Mutations in an antibody Fv modelled against a PbsX family regulator

The site considered here, on a PbsX family transcriptional regulator from Cupriavidus, asks a binder to handle two kinds of chemistry at once. Its helices carry acidic side chains close to small hydrophobic ones, and its loops expose further polar groups. Covering the hydrophobic surface is generally favorable, but a carboxylate or amide that loses its water in the process needs a new partner. None of the binders described here has been made or assayed, so every structure and every effect on binding is a prediction.

The target sequence, which may represent one domain of the protein, is: MGFASALPMTLRENFGGALRTVRRFRKAPQEALDVVSSRTYVSSLERGLKSPTLDKIDSLAEALNVHPLTLVALTYLRSRTRSEQRAILEKVRSQLEELSKFEKKQRTEP

The starting antibody Fv is: VH: QVQLQESGPGLVKPSQTLSLTCSFSGFSLSKLGPAAGWIRQPSGKGLEWLAHIKRRGIKFYNPSLKSRLTISKDTSKNQVSLKITSVTAADTAVYFCAHINSPFFAYDYWGQGTLVTVSS VL: DIQMTQSTSSLSASVGDRVTITCRASQSNGRSLNWYQQKPGKAVKLLIYYASNLQSGVPSRFSGSGSGTDYTLTISSLQQEDFATYFCQQNWGFSLTFGQGTKLEIK

Predicted structure:
Amino acid sequence: MGFASALPMTLRENFGGALRTVRRFRKAPQEALDVVSSRTYVSSLERGLKSPTLDKIDSLAEALNVHPLTLVALTYLRSRTRSEQRAILEKVRSQLEELSKFEKKQRTEP
Amino acid sequence: QVQLQESGPGLVKPSQTLSLTCSFSGFSLSKLGPAAGWIRQPSGKGLEWLAHIKRRGIKFYNPSLKSRLTISKDTSKNQVSLKITSVTAADTAVYFCAHINSPFFAYDYWGQGTLVTVSS
Amino acid sequence: DIQMTQSTSSLSASVGDRVTITCRASQSNGRSLNWYQQKPGKAVKLLIYYASNLQSGVPSRFSGSGSGTDYTLTISSLQQEDFATYFCQQNWGFSLTFGQGTKLEIK
Repeated sequence: MGFASALPMTLRENFGGALRTVRRFRKAPQEALDVVSSRTYVSSLERGLKSPTLDKIDSLAEALNVHPLTLVALTYLRSRTRSEQRAILEKVRSQLEELSKFEKKQRTEP
Repeated sequence: QVQLQESGPGLVKPSQTLSLTCSFSGFSLSKLGPAAGWIRQPSGKGLEWLAHIKRRGIKFYNPSLKSRLTISKDTSKNQVSLKITSVTAADTAVYFCAHINSPFFAYDYWGQGTLVTVSS
Repeated sequence: DIQMTQSTSSLSASVGDRVTITCRASQSNGRSLNWYQQKPGKAVKLLIYYASNLQSGVPSRFSGSGSGTDYTLTISSLQQEDFATYFCQQNWGFSLTFGQGTKLEIK
């Protein structure tokens, strides 16, 4: 007999959870976030009601003193086991290395 | 090539406001302007971080001094400024500005420093 | 805030020696630690960023290691120009703190 499957969380919901986690981890002062986003908008993001732009991810990460890739990575990793998280991060590292080699090859071809 | 230059008053009387300016040159700066911090060193002592301002204008202050500090930047002039209110003899130090190396948040280039003496 | 402790304020060594300078954080700082060199009358120089990465233009005899709370700067073969004060600095949270500094004196 199988288990009933839980419904997957949306990407927006995972981002909202990631943002809330990083905010609480940093005990962020309210003033730092007010410079980049209203409290209403931050609340909407944390509840999964809105999707941030790349520029917004960058500014939120700057305010929270984390790398913007940390917010993005946590969004995709937060529902994974530690073993899965390590495998996903290694896959990303490997693909970036391949892309770097590909880009070097393109610059040196006539 | 990369250069930071502090500009300050040299001598300030107690209770006055100390104003410092850091000018950047030789950087490829974004439209958002420089990211920099201020660090001071009293004679014969260690380094004390005061404040920094990131590229998007987000400001961070040493909590023990926060009520007296204001950091700002002027993107059009490639300058970062610091004000310290109500100075005392304890504020006598060499003041450094330094560029912030994102993403590792390291001070990768420092100015030579400017001495500020608080004396009546 | 995370306090940084450099337990040795002064250290004497000879040219050619292997020198290790330590820095301890009051709590884990996620390898968010940098090392700087200061010589009298000179601009401060970044040596190591993010615990172990050598800044461009810094000689390869310098290296950094550590994680969690315990970090070290190593000079594998001390040179005359390495006579300086060395500071660690953390930037994990919203404030930055420096260690007290370790003055390296050449015998």

Residues are numbered sequentially along each chain, without an antibody numbering scheme. Binder residues are labelled heavy or light, and the others belong to the target. Each step is compared with the parent sequence, meaning the best design up to that point.

In the starting model, heavy Lys54, Arg56 and Ile58 of CDR-H2 gather around target Glu62 and the nearby helical surface. Light residues 91 to 94 of CDR-L3 meet the region around target Arg26 and Asn65.

The first step, heavy Arg56Tyr, is favored by the calculation. The arginine forms salt bridges with target Asp55 and Asp58, rests against Asp58, Ser59 and Glu62, and hydrogen bonds to Glu62 through its backbone. Tyrosine keeps the packing and the backbone bond but exchanges the salt bridges for a hydrogen bond to Asp58. Meanwhile, heavy Arg55 gains a backbone hydrogen bond and a salt bridge to Glu62, and heavy Lys54 loses its bond to target Asn65. A rigid ring with a polar tip may suit this helix better than a flexible cation. The variant becomes the parent sequence.

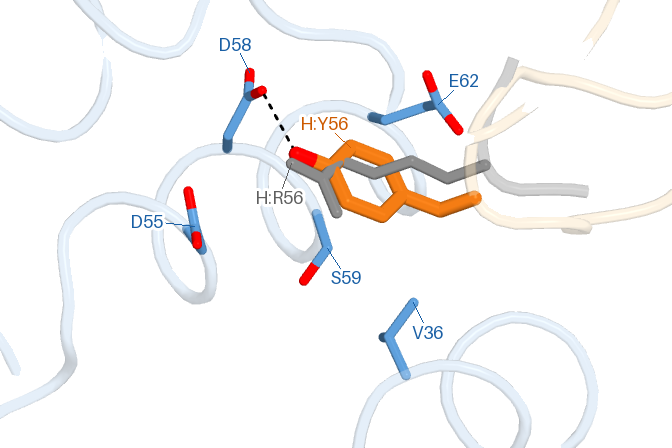
Heavy Arg56Tyr is shown with the old side chain in gray, the new one in orange, and target Val36, Asp55, Asp58, Ser59 and Glu62 in blue. In every panel, a dashed line is a polar contact in that particular model; the text counts only contacts that most of the models share.

The calculation disfavors the next mutation, heavy Tyr56Thr. No reliable pose emerges, so the new contacts are unknown. Threonine retains a hydroxyl, but its short, branched side chain probably cannot both cover the helix and reach target Asp58 as tyrosine does.

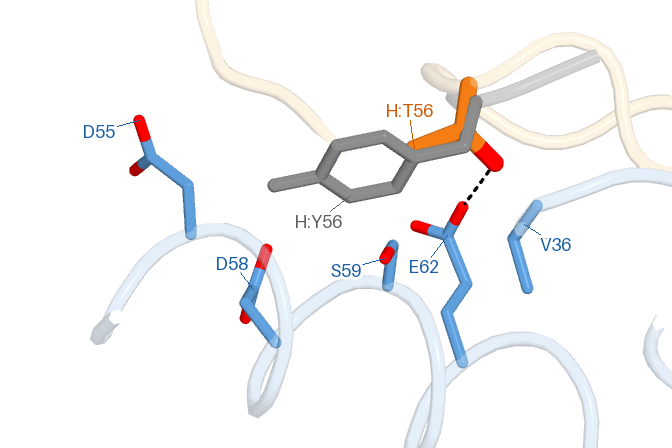
Heavy Tyr56Thr appears beside target Val36, Asp55, Asp58, Ser59 and Glu62.

Heavy Tyr56Asp/Phe105Met is strongly disfavored, and the complex cannot be modelled with confidence. Aspartate would bring a negative charge close to target Asp58 and Glu62, which makes repulsion plausible. Heavy Phe105, in CDR-H3, only grazes target Asn65 in the parent sequence, but its replacement may also contribute.

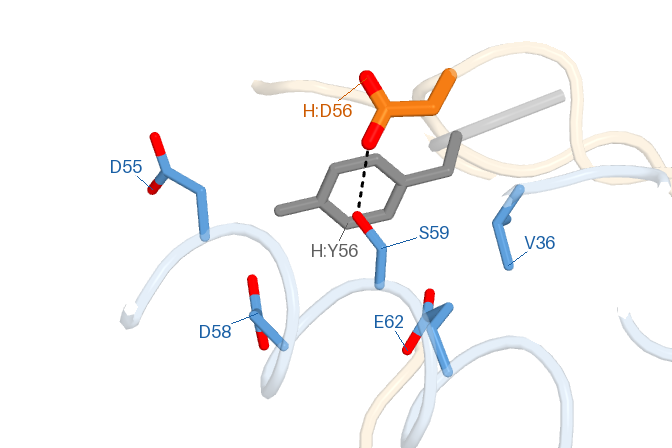
Heavy Tyr56Asp is drawn with target Val36, Asp55, Asp58, Ser59 and Glu62.

With heavy Tyr56His, the prediction is essentially unchanged. Histidine preserves the hydrogen bond to target Asp58, the packing against Ser59 and Glu62, and the backbone bond to Glu62. Packing against Asp58 drops away, as does the contact of light Phe94 with target Ala28. Another aromatic ring able to hydrogen bond thus appears adequate, but as it brings no gain, tyrosine stays.

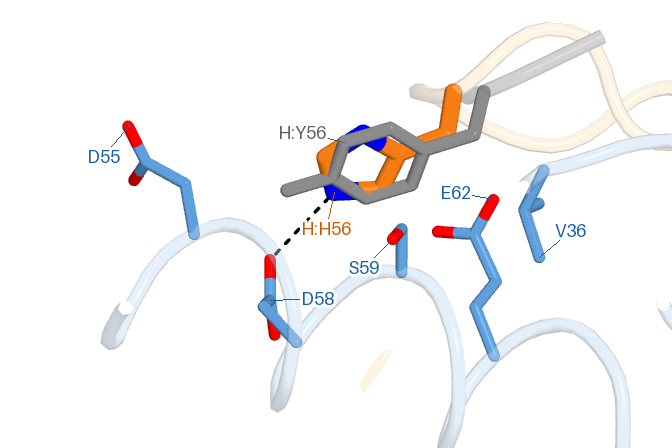
Target Val36, Asp55, Asp58, Ser59 and Glu62 are shown around heavy Tyr56His.

The step to heavy Tyr56Ala is disfavored by the calculation. The variant has no trustworthy pose, but a methyl group cannot hydrogen bond to target Asp58 and would presumably leave much of Ser59 and Glu62 uncovered.

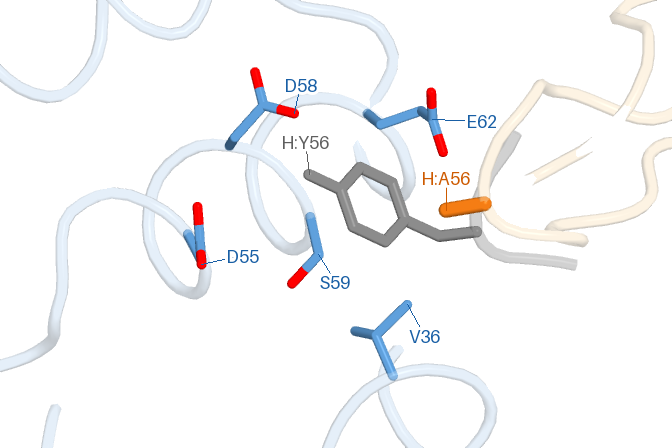
Heavy Tyr56Ala is seen against target Val36, Asp55, Asp58, Ser59 and Glu62.

Changing both chains, with heavy Lys54Gly/light Trp92Gly, is disfavored by a wide margin. In the parent sequence, the lysine lies against target Glu62 and hydrogen bonds to its backbone, while the tryptophan rests on target Phe25 and uses its own backbone to bond with Arg26 and Asn65. The glycines remove both side chains and may loosen both loops. No dependable pose results, and the loss cannot be assigned to either mutation alone.

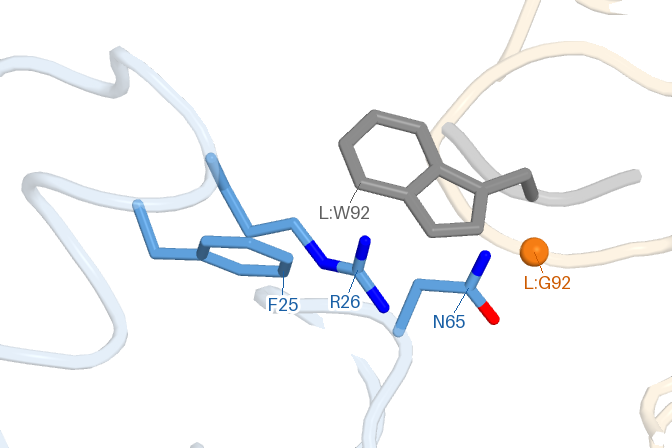
Light Trp92Gly is shown with target Phe25, Arg26 and Asn65.

Light Trp92Phe is about neutral in the calculation. Phenylalanine still lies against target Phe25 and keeps the backbone bond to Arg26. The backbone bond to Asn65 is lost, while heavy Lys54 regains a hydrogen bond to that residue. A smaller aromatic ring seems sufficient here, though the parent sequence retains tryptophan.

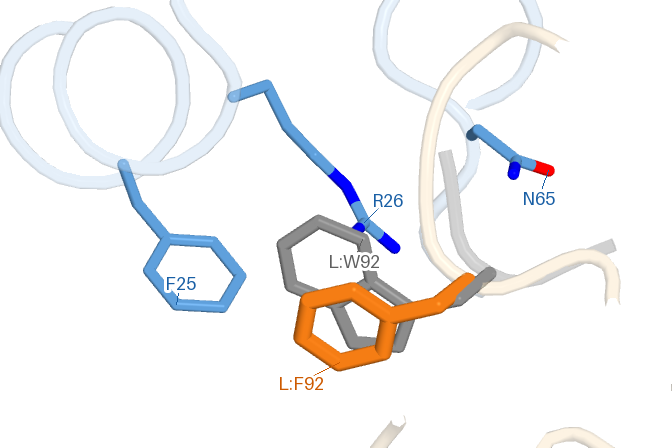
Light Trp92Phe appears alongside target Phe25, Arg26 and Asn65.

The calculation neither favors nor disfavors light Gly93Leu, which is not carried forward. Both residues hydrogen bond to target Asn65 through the backbone, and the leucine side chain adds no contact. This probably explains why so large a change in size matters so little.

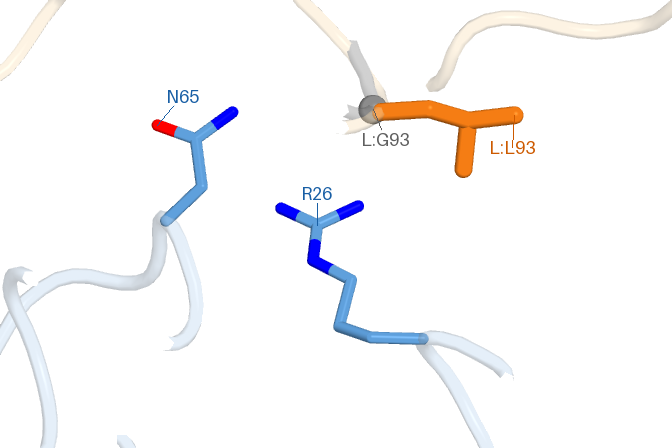
Light Gly93Leu is drawn with target Arg26 and Asn65.

Heavy Tyr56Asn is strongly disfavored by the calculation and yields no credible pose. Asparagine can donate a hydrogen bond, as tyrosine and histidine do to target Asp58, but it lacks their aromatic face. Polarity alone therefore seems insufficient at this position.

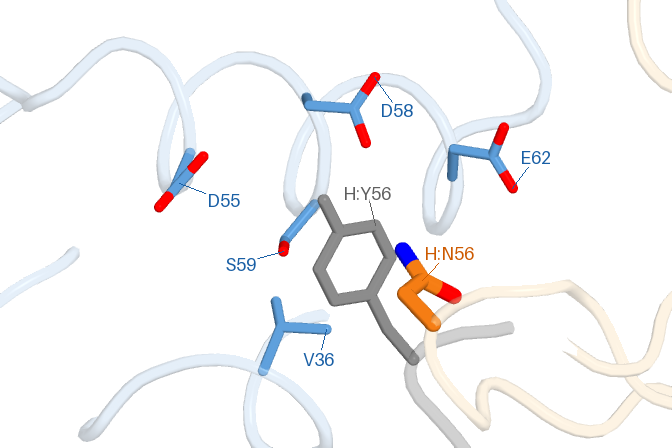
Heavy Tyr56Asn is shown near target Val36, Asp55, Asp58, Ser59 and Glu62.

For heavy Tyr56Gly, the calculation is again sharply unfavorable, and the binder's placement is uncertain. Glycine gives up all the side-chain contacts with target Asp58, Ser59 and Glu62. Its flexibility may also unsettle the backbone that bonds to Glu62.

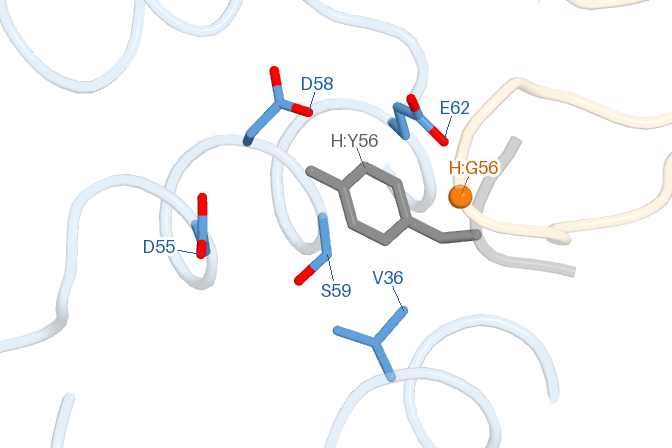
The view of heavy Tyr56Gly includes target Val36, Asp55, Asp58, Ser59 and Glu62.

Light Asn91Tyr leaves the prediction about where it was, and the parent sequence stands. With either residue, the contact is a backbone hydrogen bond to target Asn65. The added ring finds no partner on the target, consistent with its lack of effect.

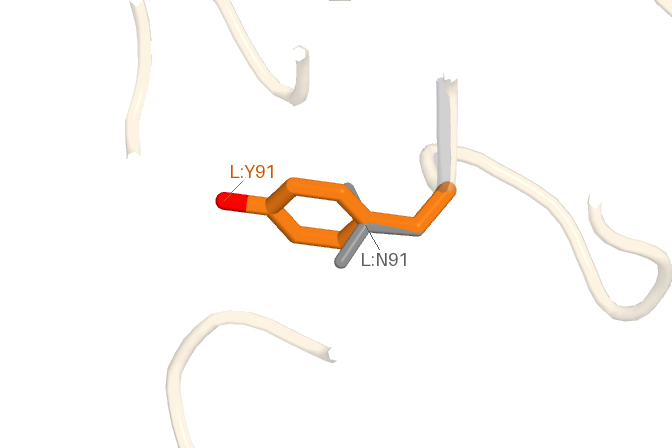
Light Asn91Tyr is shown with no target residue near enough to be drawn.

The next step, heavy Ile58Phe, comes out roughly level with the parent sequence. Isoleucine sits on a largely hydrophobic patch made up of target Val35, Val36, Glu62 and Ala63. Phenylalanine covers the same residues and also reaches Leu33, yet the broader contact brings no predicted advantage, so isoleucine is kept.

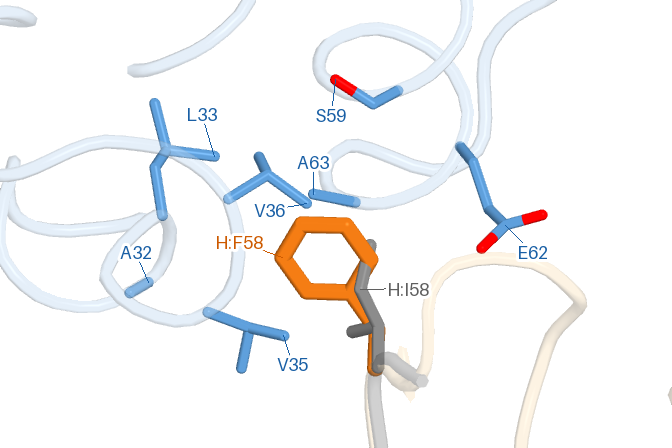
Heavy Ile58Phe appears with target Ala32, Leu33, Val35, Val36, Ser59, Glu62 and Ala63.

Heavy Lys54Asp is heavily disfavored by the calculation. Lysine donates a hydrogen bond to the backbone of target Glu62 and lies along that residue. An aspartate side chain cannot donate this bond and would set one carboxylate beside another. Repulsion is a reasonable inference, although the variant has no reliable pose to support it.

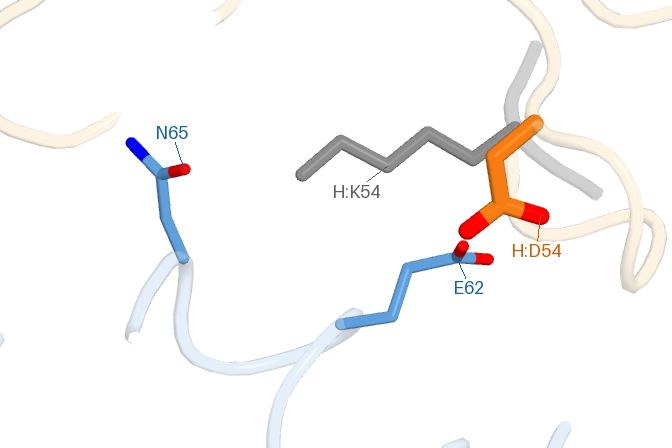
Heavy Lys54Asp is laid onto the earlier design's pose, with target Glu62 and Asn65 drawn.

The pair heavy Tyr56Arg/light Trp92Ser is disfavored, and its contacts cannot be assigned with confidence. It removes the rings that lie against the acidic helix and against target Phe25. Because the first step already places arginine below tyrosine, this result does not establish a separate cost for the serine.

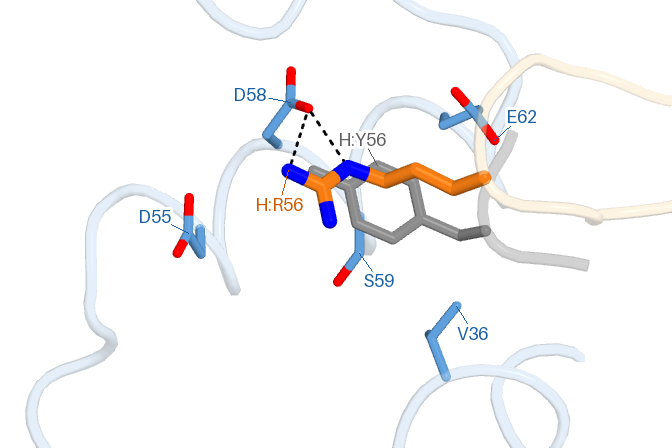
Heavy Tyr56Arg is drawn beside target Val36, Asp55, Asp58, Ser59 and Glu62.

Heavy Phe60Gln is favored by the calculation and enters the parent sequence. This CDR-H2 phenylalanine only brushes target Glu62 and Ala63, and glutamine makes no persistent contact with the target. Light Trp92 also loses its backbone bonds to target Arg26 and Asn65, so the contacts do not explain the gain. A polar residue may simply sit more comfortably at the rim of the interface.

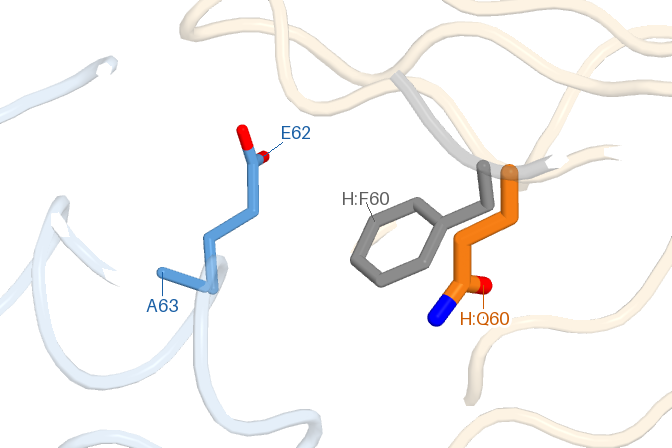
Heavy Phe60Gln is shown with target Glu62 and Ala63.

Heavy Ile58Val/light Leu96Trp is favored in turn, and both mutations are carried forward. Valine keeps the contacts with target Val35, Glu62 and Ala63, and touches Ala32 in place of Val36. Light Leu96 has no lasting target contact, whereas the tryptophan just reaches Asn65. Elsewhere, light Trp92 recovers its backbone bonds to target Arg26 and Asn65, light Phe94 settles against Asn65, and heavy Arg55 loses its salt bridge to Glu62. The larger residue may brace CDR-L3, or valine may adjust the fit of CDR-H2, but neither mutation is examined alone.

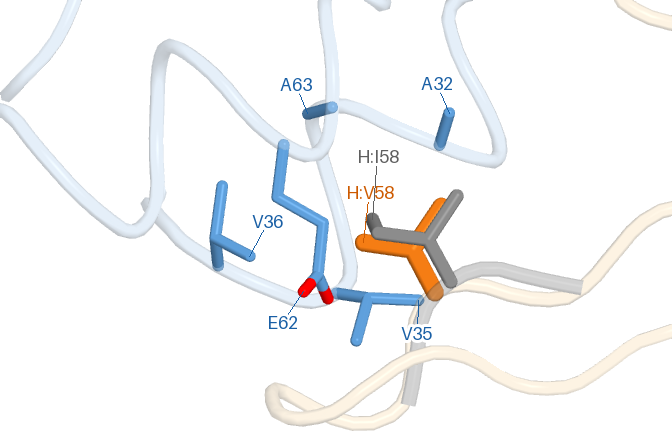
Heavy Ile58Val is seen with target Ala32, Val35, Val36, Glu62 and Ala63.

On this parent sequence, heavy Tyr56Ser is strongly disfavored. Serine touches target Ser59, keeps the backbone bond to Glu62 and adds a side-chain bond to it, but loses Asp58 and the packing against Glu62. Heavy Val58 also parts from target Ala32 and Glu62. Heavy Arg55 regains its salt bridge to Glu62, and heavy Phe105 comes to rest on Glu62 and Asn65, but these gains apparently do not make up for the ring.

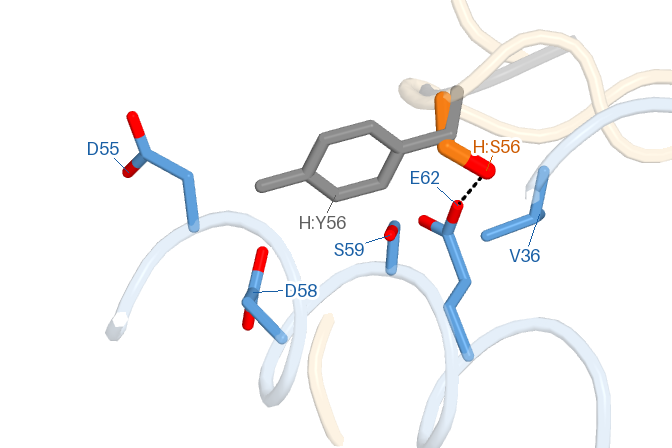
Heavy Tyr56Ser appears with target Val36, Asp55, Asp58, Ser59 and Glu62.

Heavy Tyr56Lys is disfavored by a large margin. Lysine forms a salt bridge with target Asp58, lies against Asp58 and Glu62, and keeps the backbone bond, but it no longer covers Ser59. Heavy Arg55 loses its backbone bond to Glu62, and heavy Val58 loses contact with target Val35. As with arginine, complementary charge seems a poor substitute for the fit of a polar ring.

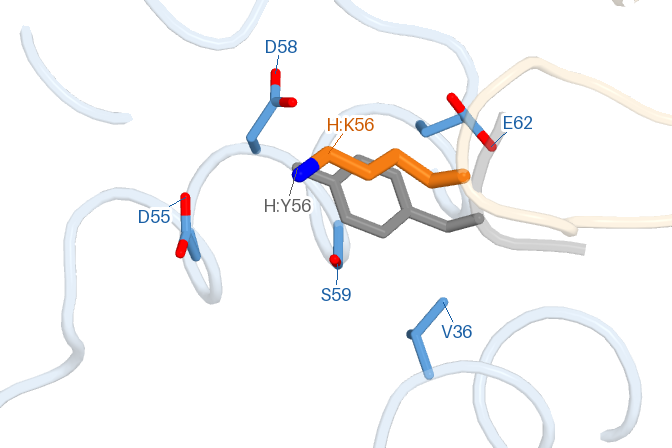
Heavy Tyr56Lys is shown beside target Val36, Asp55, Asp58, Ser59 and Glu62.

The best design overall combines heavy Arg56Tyr/Ile58Val/Phe60Gln with light Leu96Trp. The calculation strongly favors it over the start, although its interface is predicted with only moderate confidence.

Its sequence is: VH: QVQLQESGPGLVKPSQTLSLTCSFSGFSLSKLGPAAGWIRQPSGKGLEWLAHIKRYGVKQYNPSLKSRLTISKDTSKNQVSLKITSVTAADTAVYFCAHINSPFFAYDYWGQGTLVTVSS VL: DIQMTQSTSSLSASVGDRVTITCRASQSNGRSLNWYQQKPGKAVKLLIYYASNLQSGVPSRFSGSGSGTDYTLTISSLQQEDFATYFCQQNWGFSWTFGQGTKLEIK

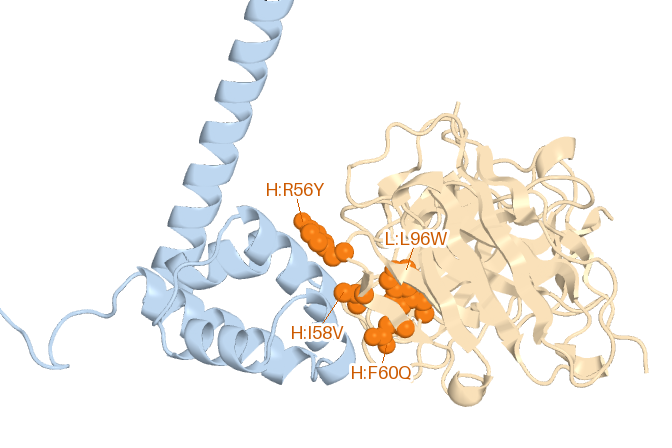
The whole final complex is shown with the target in pale blue, the binder in pale orange, and the side chains that differ from the start as orange spheres.

The predictions favor a binder that holds the acidic helix with CDR-H2 and the region of target Arg26 and Asn65 with CDR-L3. At heavy position 56, they prefer an aromatic ring that covers target Ser59 and Glu62 while hydrogen bonding to Asp58, which tyrosine and histidine both provide. Positive charge is accommodated next door, where heavy Lys54 bonds to target Glu62 and Asn65 and, in the final model, heavy Arg55 pairs with Asp58. Heavy position 58 accepts hydrophobic side chains of different sizes against target Val35 and Ala63, with valine favored in combination with light Trp96. At heavy position 60, glutamine is preferred to phenylalanine.

On the light chain, either tryptophan or phenylalanine serves at position 92 against target Phe25, while light positions 91 and 93 bond through the backbone and tolerate the larger residues tried. Light Phe94 lies against target Arg26, Ala28, Pro29, Leu64 and Asn65, heavy Lys66 pairs with target Glu31, and heavy Pro103 touches target His67, though no mutation probes these contacts. The predictions argue against aspartate at heavy position 54, against stripping the side chains from heavy 54 and light 92 together, and against replacing the ring at heavy 56 with a small residue or a flexible cation, however well its charge appears to match the target.